# Reading mutations in a minibinder for an EthD family reductase

The binder covers a broad stretch of β-sheet on its target, an EthD family reductase, along with a neighbouring helical patch and nearby loops. This surface mixes nonpolar side chains with charged ones and offers strand edges for backbone hydrogen bonds.

Target sequence: MAEQAQPADDAEAVVYVIYQGTPADRFDRGYYLERHLPLVMHAWGRHGLERLTAFFPALEAPGTVAVCECRFRDEASIERSFNSPECEAVMADITRYTDLRSIQLRARPLR

Starting binder, 87 residues: GKKRRSRVRRSEIAPVLAEKFTTMEPVYEATLDEKGRPVVKKTSETLLVPPALDDEEDLINFAIYMVAYRVLEESGAEEVEVEVTVN

Predicted complex (target, then binder):
């Protein structure tokens, strides 16, 4: 009988969005938490986005300004979300809280 | 954007993490409730992030290892595939 594995590494797919900058760069945490994250959950929850986790630095210093961990049901959900009609609104909303560029990392645990 | 794909094994991470990383807090989690409405709440989680770096390639490399470390620790897997897109 073939192993009916539920590899923990295949249960969810994760995307990290990392903003780099300095304390002088604008990153409106209030808007991000109160408007942007809810917008993204609404836009992509229907496409398999399950959870967003936002991390902020404890101390002011150049480096990582914010990180968002985006957990999707599966790999296809990531593709479906980024190719969705709602994606344009999500991306357009970014300038309301920051002008920083982001680095996106798509991570999938393997065996 | 430009994409790169890397496979990172657990054994590759330890040398990169020999240096002290900055912890991030506070942390907030957004989900949908039973009625499909977004909910945001504060949580007690931490994330290790790379130090401030001037070079974008160094930053990307450290970000790959940061993400790999977190995902491997959470999943228990031996290897993780990381695809990077810079925007």
């Amino acid at each position: 009988m073939a192993e009916q594995a539920q590899p923990a590494d295949d249960a969810e797919a994760v995307v990290y969005v990392i903003y780099q900058g300095t304390p002088a760069d604008r990153f409106d945490r209030g808007y991000y938490l109160e408007r942007h994250l809810p917008l993204v959950m609404h836009a992509w929850g229907r496409h398999g986005l399950e959870r967003l986790t936002a991390f902020f630095p404890a101390l002011e210093a150049p480096g990582t300004v914010a990180v968002c961990e985006c957990r999707f049901r599966d790999e296809a959900s990531i593709e479906r979300s980024f190719n969705s009609p709602e994606c344009e609104a999500v991306m357009a909303d970014i300038t309301r809280y920051t002008d920083l560029r982001s680095i996106q990392l798509r991570a999938r645990p393997l065996r | 954007g430009k994409k790169r794909r890397s496979r990172v094994r657990r054994s590759e991470i330890a040398p990169v993490l020999a240096e002290k990383f900055t912890t991030m807090e506070p942390v907030y989690e957004a989900t949908l409730d039973e009625k499909g409405r977004p909910v945001v709440k504060k949580t007690s989680e931490t994330l290790l992030v790379p130090p401030a770096l001037d070079d974008e390639e160094d930053l990307i490399n450290f970000a790959i290892y940061m993400v790999a470390y977190r995902v491997l620790e959470e999943s228990g897997a031996e290897e993780v595939e990381v695809e990077v897109t810079v925007n």

At the start, binder strand 2 pairs with the target around Leu52 to Phe56, and strand 4 runs along target Ser102 to Leu110. Binder helix 2 lies over target Tyr16, Ile18 and Leu105.

All structures and outcomes here are computed predictions, untested by experiment. Each candidate is compared with the parent, the best design so far, and its mutations carry forward only if it ranks better. Residues belong to the binder unless identified as the target's.

## E56A and E78K

Q: What follows from E56A in helix 2 and E78K in strand 4?

A: The candidate ranks about the same. Ala56 loses a faint contact with target Arg101, while Lys78, like the glutamate, only grazes target Leu110 and Arg111. Neither charge appears to matter much.

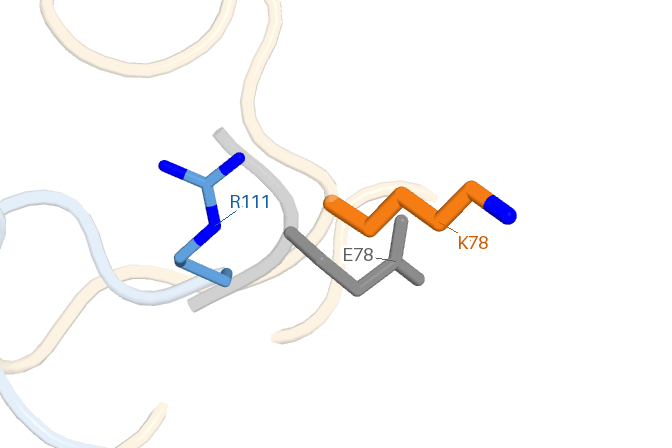
E78K beside target Arg111, with the old side chain gray, the new one orange and the target blue. The close-ups each come from a single predicted structure, whose polar contacts are dashed; the discussion ignores those that don't recur across predictions.

## I64F and R70K

Q: How do I64F and R70K, both in helix 2, fare?

A: The pair is predicted to bind worse. Lys70 keeps arginine's salt bridge to target Glu69 and its contact with target Tyr16, but loses target Phe55. Position 64 remains marginal beside target Leu105. Lysine's shorter reach may be the cost, though neither mutation is tested alone.

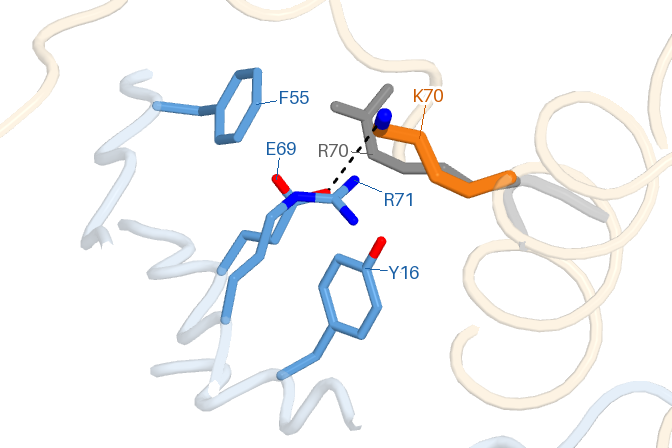
R70K with target Tyr16, Phe55, Glu69 and Arg71.

## E25D and Y28F

Q: What do E25D and Y28F do in strand 2?

A: The ranking is essentially unchanged. Asp25 loses backbone hydrogen bonds to target Phe56 and Ala58. Phe28 preserves tyrosine's contacts with target Leu33 and Phe56 and its backbone bond to target Ala54, suggesting that the hydroxyl is dispensable.

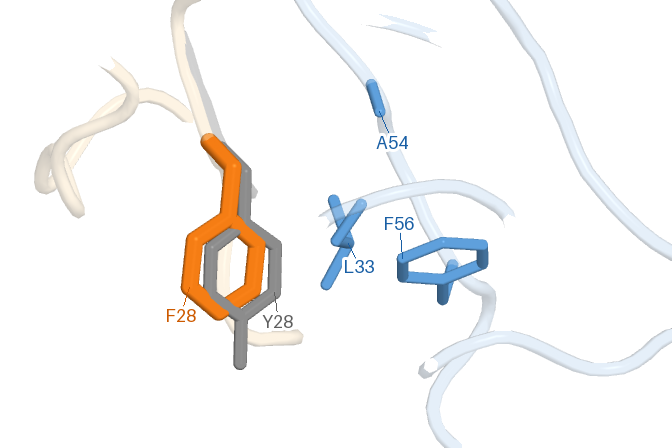
Y28F with target Leu33, Ala54 and Phe56.

## P26G and L53A

Q: What is the effect of P26G in strand 2 with L53A in a loop?

A: The predicted effect is positive, and this candidate becomes the parent. Gly26 gives up proline's backbone bond to target Phe56, and position 53 has no lasting contact before or after. Val71 gains target Ala107, but other contacts disappear, so the contacts do not readily explain the gain.

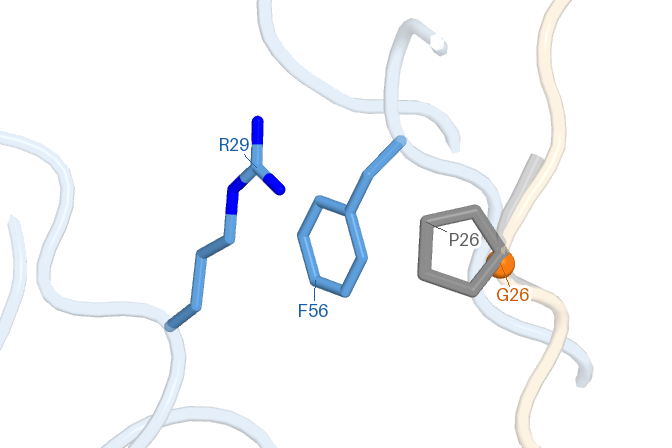
P26G with target Arg29 and Phe56.

## E25I and E45R

Q: How does the binder respond to E25I in strand 2 and E45R in a loop?

A: It ranks worse. Ile25 keeps the glutamate's contacts. Arg45 replaces a like-charge approach to target Glu69 with a salt bridge and hydrogen-bonds to target Thr53, but now sits near target Arg71. That repulsion might offset the gains, although the contacts mostly look favorable.

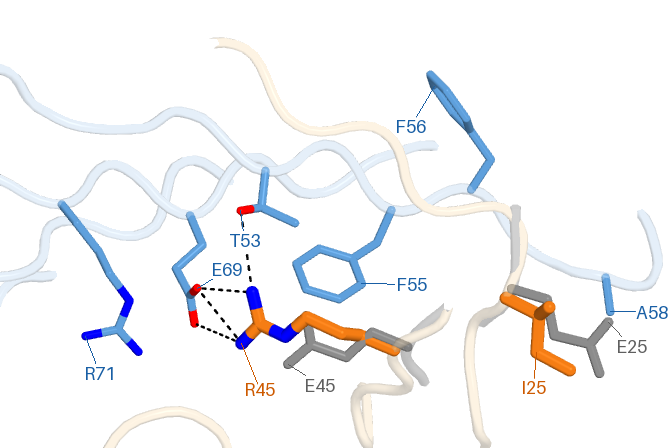
E45R and E25I with target Thr53, Phe55, Phe56, Ala58, Glu69 and Arg71.

## E29W and V84D

Q: What comes of E29W in strand 2 and V84D in strand 4?

A: Together they are expected to reduce affinity. Trp29 lies against target Arg51 and Thr53 but forfeits glutamate's salt bridge to that arginine. Asp84 puts a charge where valine met nonpolar target Leu105. Either change could plausibly account for the loss.

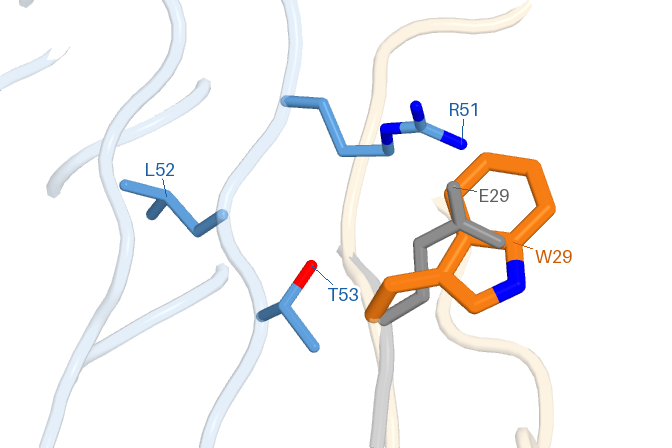
E29W with target Arg51, Leu52 and Thr53.

## A30W and S75K

Q: Does the ranking move with A30W in strand 2 and S75K in helix 2?

A: It stays about level. Trp30 keeps target Leu37, reaches target Pro38 and Met41, and hydrogen-bonds to the backbone of target Leu33. It loses alanine's packing against target Leu52, while Lys75 still meets target Pro109. A large ring seems to fit without clear benefit.

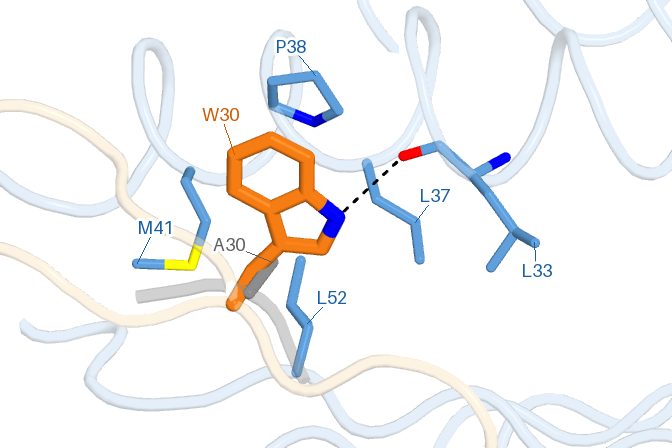
A30W with target Leu33, Leu37, Pro38, Met41 and Leu52.

## V40F and E79Q

Q: What happens with V40F in strand 3 and E79Q in strand 4?

A: These mutations are expected to hurt. Phe40 touches target Pro38 as valine did, but Gln79 loses both packing and a backbone bond with target Leu110. Ala30 also stops nestling against target Leu37 and Leu52, so loosening in either region may contribute.

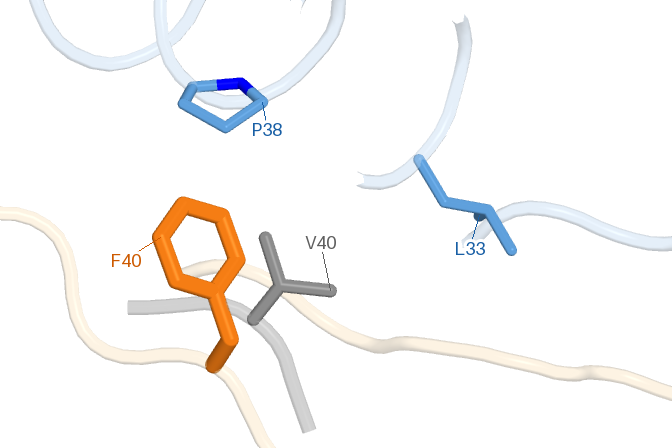
V40F with target Leu33 and Pro38.

## L47W and E83R

Q: How does a candidate with L47W in a loop and E83R in strand 4 compare?

A: It is predicted to bind worse, and the binder shifts on the target. Trp47 retains target Phe55 but loses target Val67. The backbone bond at position 83 moves from target Arg106 to Arg108, bringing like charges together despite a new salt bridge to target Glu75. Altered strand pairing may be part of the cost.

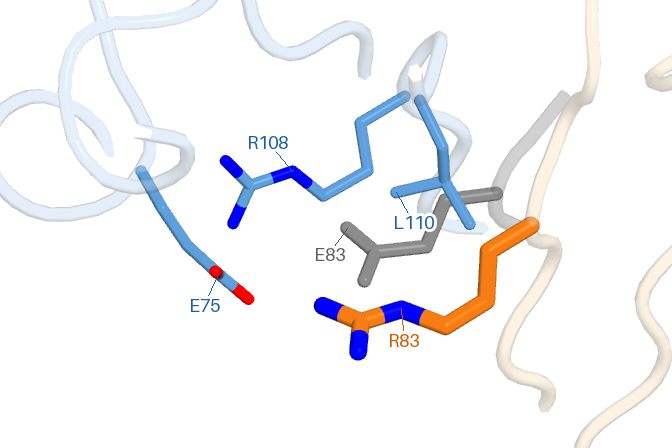
E83R with target Glu75, Arg108 and Leu110, the old binder overlaid on the new pose.

## V67A and A77E

Q: What results from V67A in helix 2 and A77E in strand 4?

A: The predicted effect is negative, again with a shifted pose. Val67 rested against target Tyr16 and Leu105, whereas Ala67 makes only a backbone hydrogen bond to that tyrosine. Glu77 loses alanine's glancing contacts with the target's C-terminus. Lost nonpolar support beneath the helix is a plausible cause.

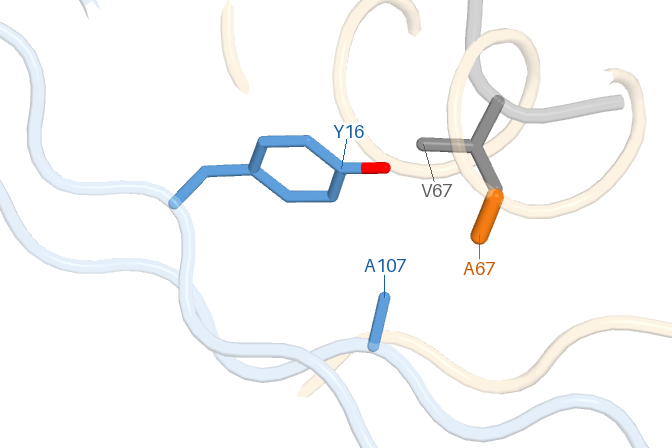
V67A with target Tyr16 and Ala107, the old binder overlaid on the new pose.

## E25H and Y28L

Q: How does the design take E25H and Y28L in strand 2?

A: Predicted binding is much the same. His25 maintains the contacts with target Phe56 and Ala58. Leu28 loses tyrosine's contact with target Phe56 but keeps target Leu33 and the backbone bond to target Ala54, so a ring appears optional here.

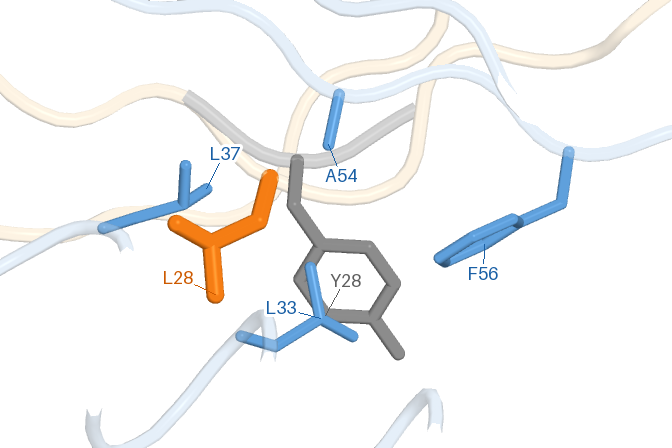
Y28L with target Leu33, Leu37, Ala54 and Phe56.

## R7K and T46V

Q: What do R7K in strand 1 and T46V in a loop bring?

A: Their predicted effect is neutral. Lys7 leans on target Leu110 as arginine did, probably because both have a long aliphatic stem. Position 46 only brushes target Phe55 in either form.

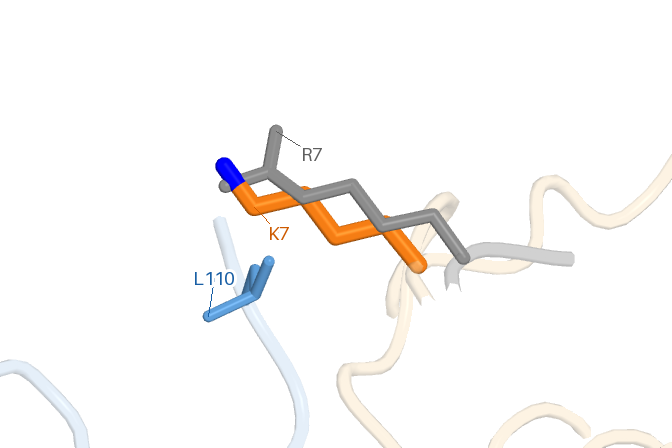
R7K with target Leu110.

## A30L and L47Y

Q: Where do A30L in strand 2 and L47Y in a loop leave the candidate?

A: It ranks worse than the parent. Leu30 trades packing against target Leu52 for target Pro38, keeping its backbone bond. Tyr47, like Trp47 earlier, holds target Phe55 but loses target Val67. Since position 30 tolerated tryptophan, the ring at 47 is the likelier culprit, though unproven.

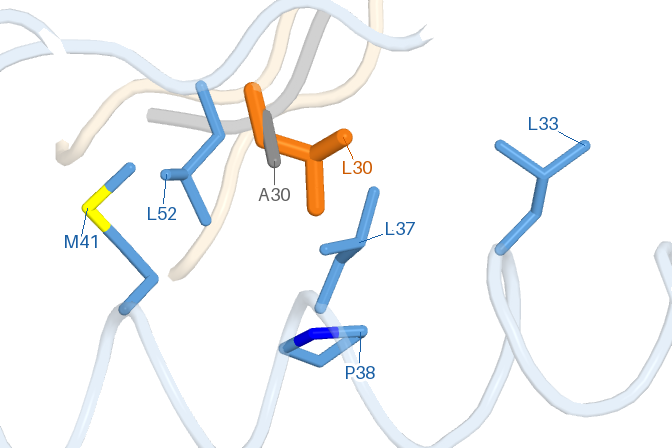
A30L with target Leu33, Leu37, Pro38, Met41 and Leu52.

## T31L and E83D

Q: What is expected of T31L in strand 2 and E83D in strand 4?

A: Little change in predicted affinity. Leu31 meets target Arg51 more loosely than threonine did. Asp83 keeps the backbone bond to target Arg106 and adds a salt bridge to target Arg108. The gains and losses may cancel.

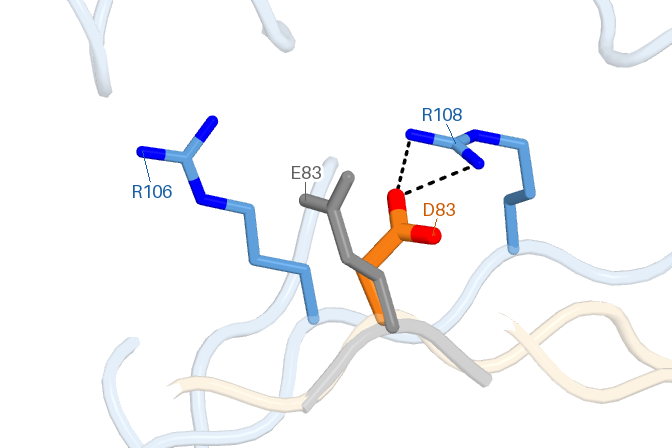
E83D with target Arg106 and Arg108.

## L59Q and V84A

Q: How do L59Q in helix 2 and V84A in strand 4 turn out?

A: They are expected to enhance affinity, and both join the parent. Gln59 still touches target Gln20, and Ala84 still touches target Leu105, while Ala77 gains target Arg111. Glutamine may suit its polar neighbour better than leucine, and alanine, unlike the earlier aspartate, stays nonpolar. Their contributions cannot be separated.

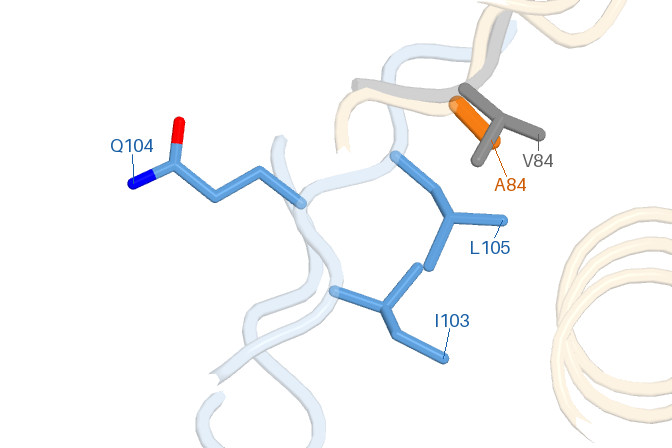
V84A with target Ile103, Gln104 and Leu105.

## T23E and M24A

Q: What follows from T23E and M24A in the loop before strand 2?

A: The candidate is predicted to bind better and becomes the parent. Met24 touched target Phe55, Phe56, Pro57 and Thr64, of which Ala24 keeps only the first. Glu23 newly grazes target Ala58. Nearby, Glu25 gains a salt bridge to target Arg29 and Tyr28 regains target Phe56, so the altered loop may let the strand settle more favorably.

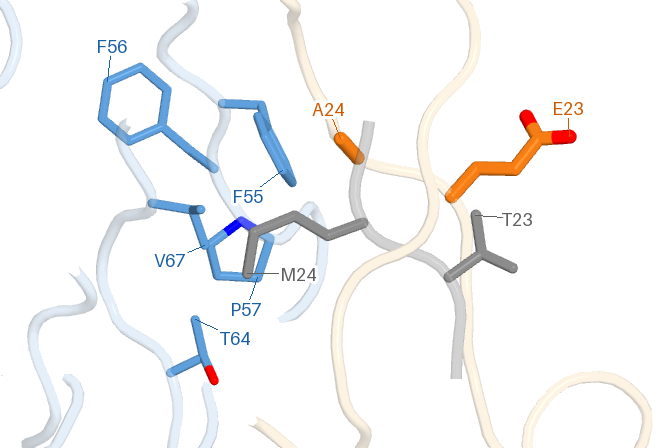
M24A and T23E with target Phe55, Phe56, Pro57, Thr64 and Val67.

## E25D and V49A

Q: What is the result of E25D in strand 2 and V49A in a loop?

A: The candidate roughly ties with the parent. Asp25 preserves the salt bridge to target Arg29 and the backbone bond to target Phe56. Ala49 still reaches target Phe55 and Pro57, so the shorter side chains seem sufficient.

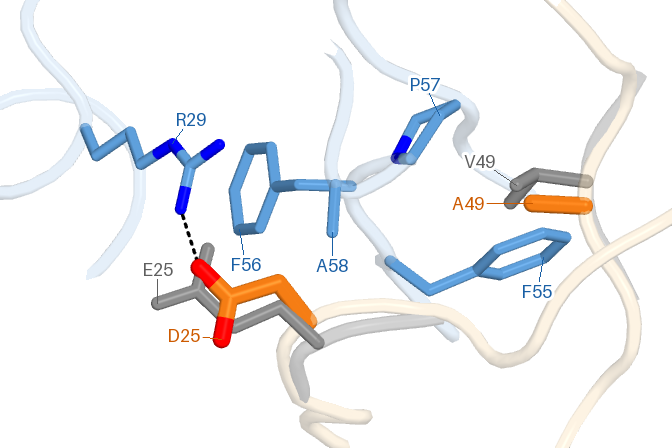
E25D and V49A with target Arg29, Phe55, Phe56, Pro57 and Ala58.

## L32K and A77E

Q: How do L32K in strand 2 and A77E in strand 4 affect the design?

A: They are expected neither to help nor to hurt. Lys32 keeps leucine's contact with target Met41, and Glu77 sits more firmly against target Pro109 and Arg111 than alanine did. This tolerance of A77E points toward V67A in the earlier loss, although the parent has since changed.

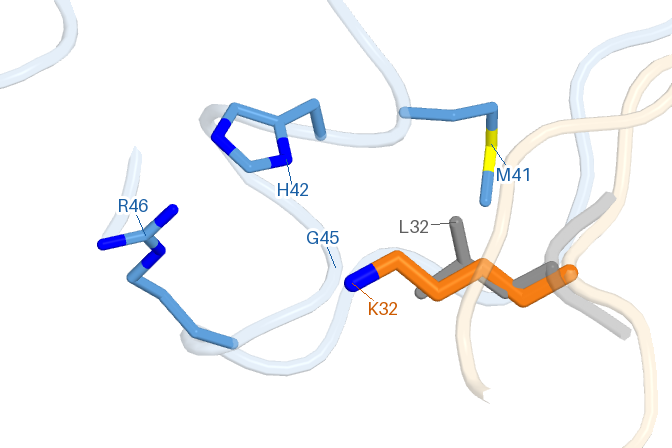
L32K with target Met41, His42, Gly45 and Arg46.

## T23E, M24A, P26G, L53A, L59Q and V84A together

The best design carries these six mutations. It ranks far better than the start, and its interface is predicted with confidence.

Final binder: GKKRRSRVRRSEIAPVLAEKFTEAEGVYEATLDEKGRPVVKKTSETLLVPPAADDEEDQINFAIYMVAYRVLEESGAEEVEVEATVN

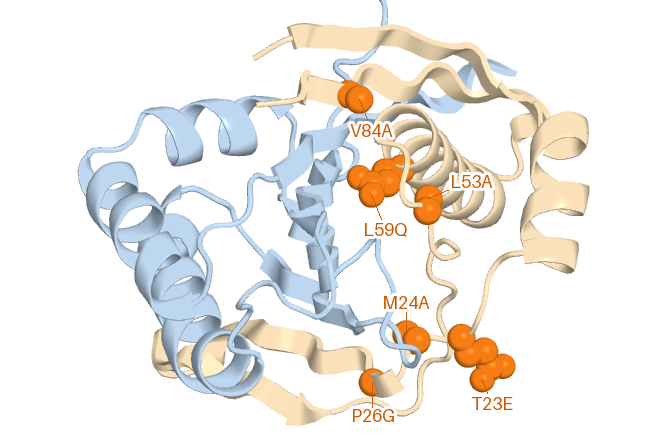
The whole final complex, with the target pale blue, the binder pale orange and side chains that differ from the start as orange spheres.

## What this target wants from a binder

The predictions favor backbone pairing along both target strand edges, through binder positions 25, 28 and 30 on one side and 79, 81, 83 and 85 on the other. Between them, they favor nonpolar helix residues: Met66 against target Ile18 and Phe55, Val67 against target Tyr16 and Leu105, and Val71 against target Ala107 and Pro109. Val80, Val82 and a small nonpolar residue at 84 extend this surface, while Leu47 covers target Phe55.

Around that core, the favored design matches charges. Acidic residues at 25, 29 and 81 face target Arg29, Arg51 and Arg108, while Arg70 and Glu74 pair with target Glu69 and Arg71. Position 28 accepts tyrosine, phenylalanine or leucine. Small residues at 24, 26 and 53, glutamate at 23 and glutamine at 59 all accompany gains.

Because mutations come in pairs, the cautions are inferences. The predictions disfavor candidates with a ring at 47, aspartate at 84, arginine at 45 or 83 near target arginines, or a shortened side chain at 67 or 70. The same goes for those with tryptophan at 29, or with Phe40 and Gln79 together. Overall, they favor preserving strand pairing and the nonpolar core over adding bulk to gain contacts.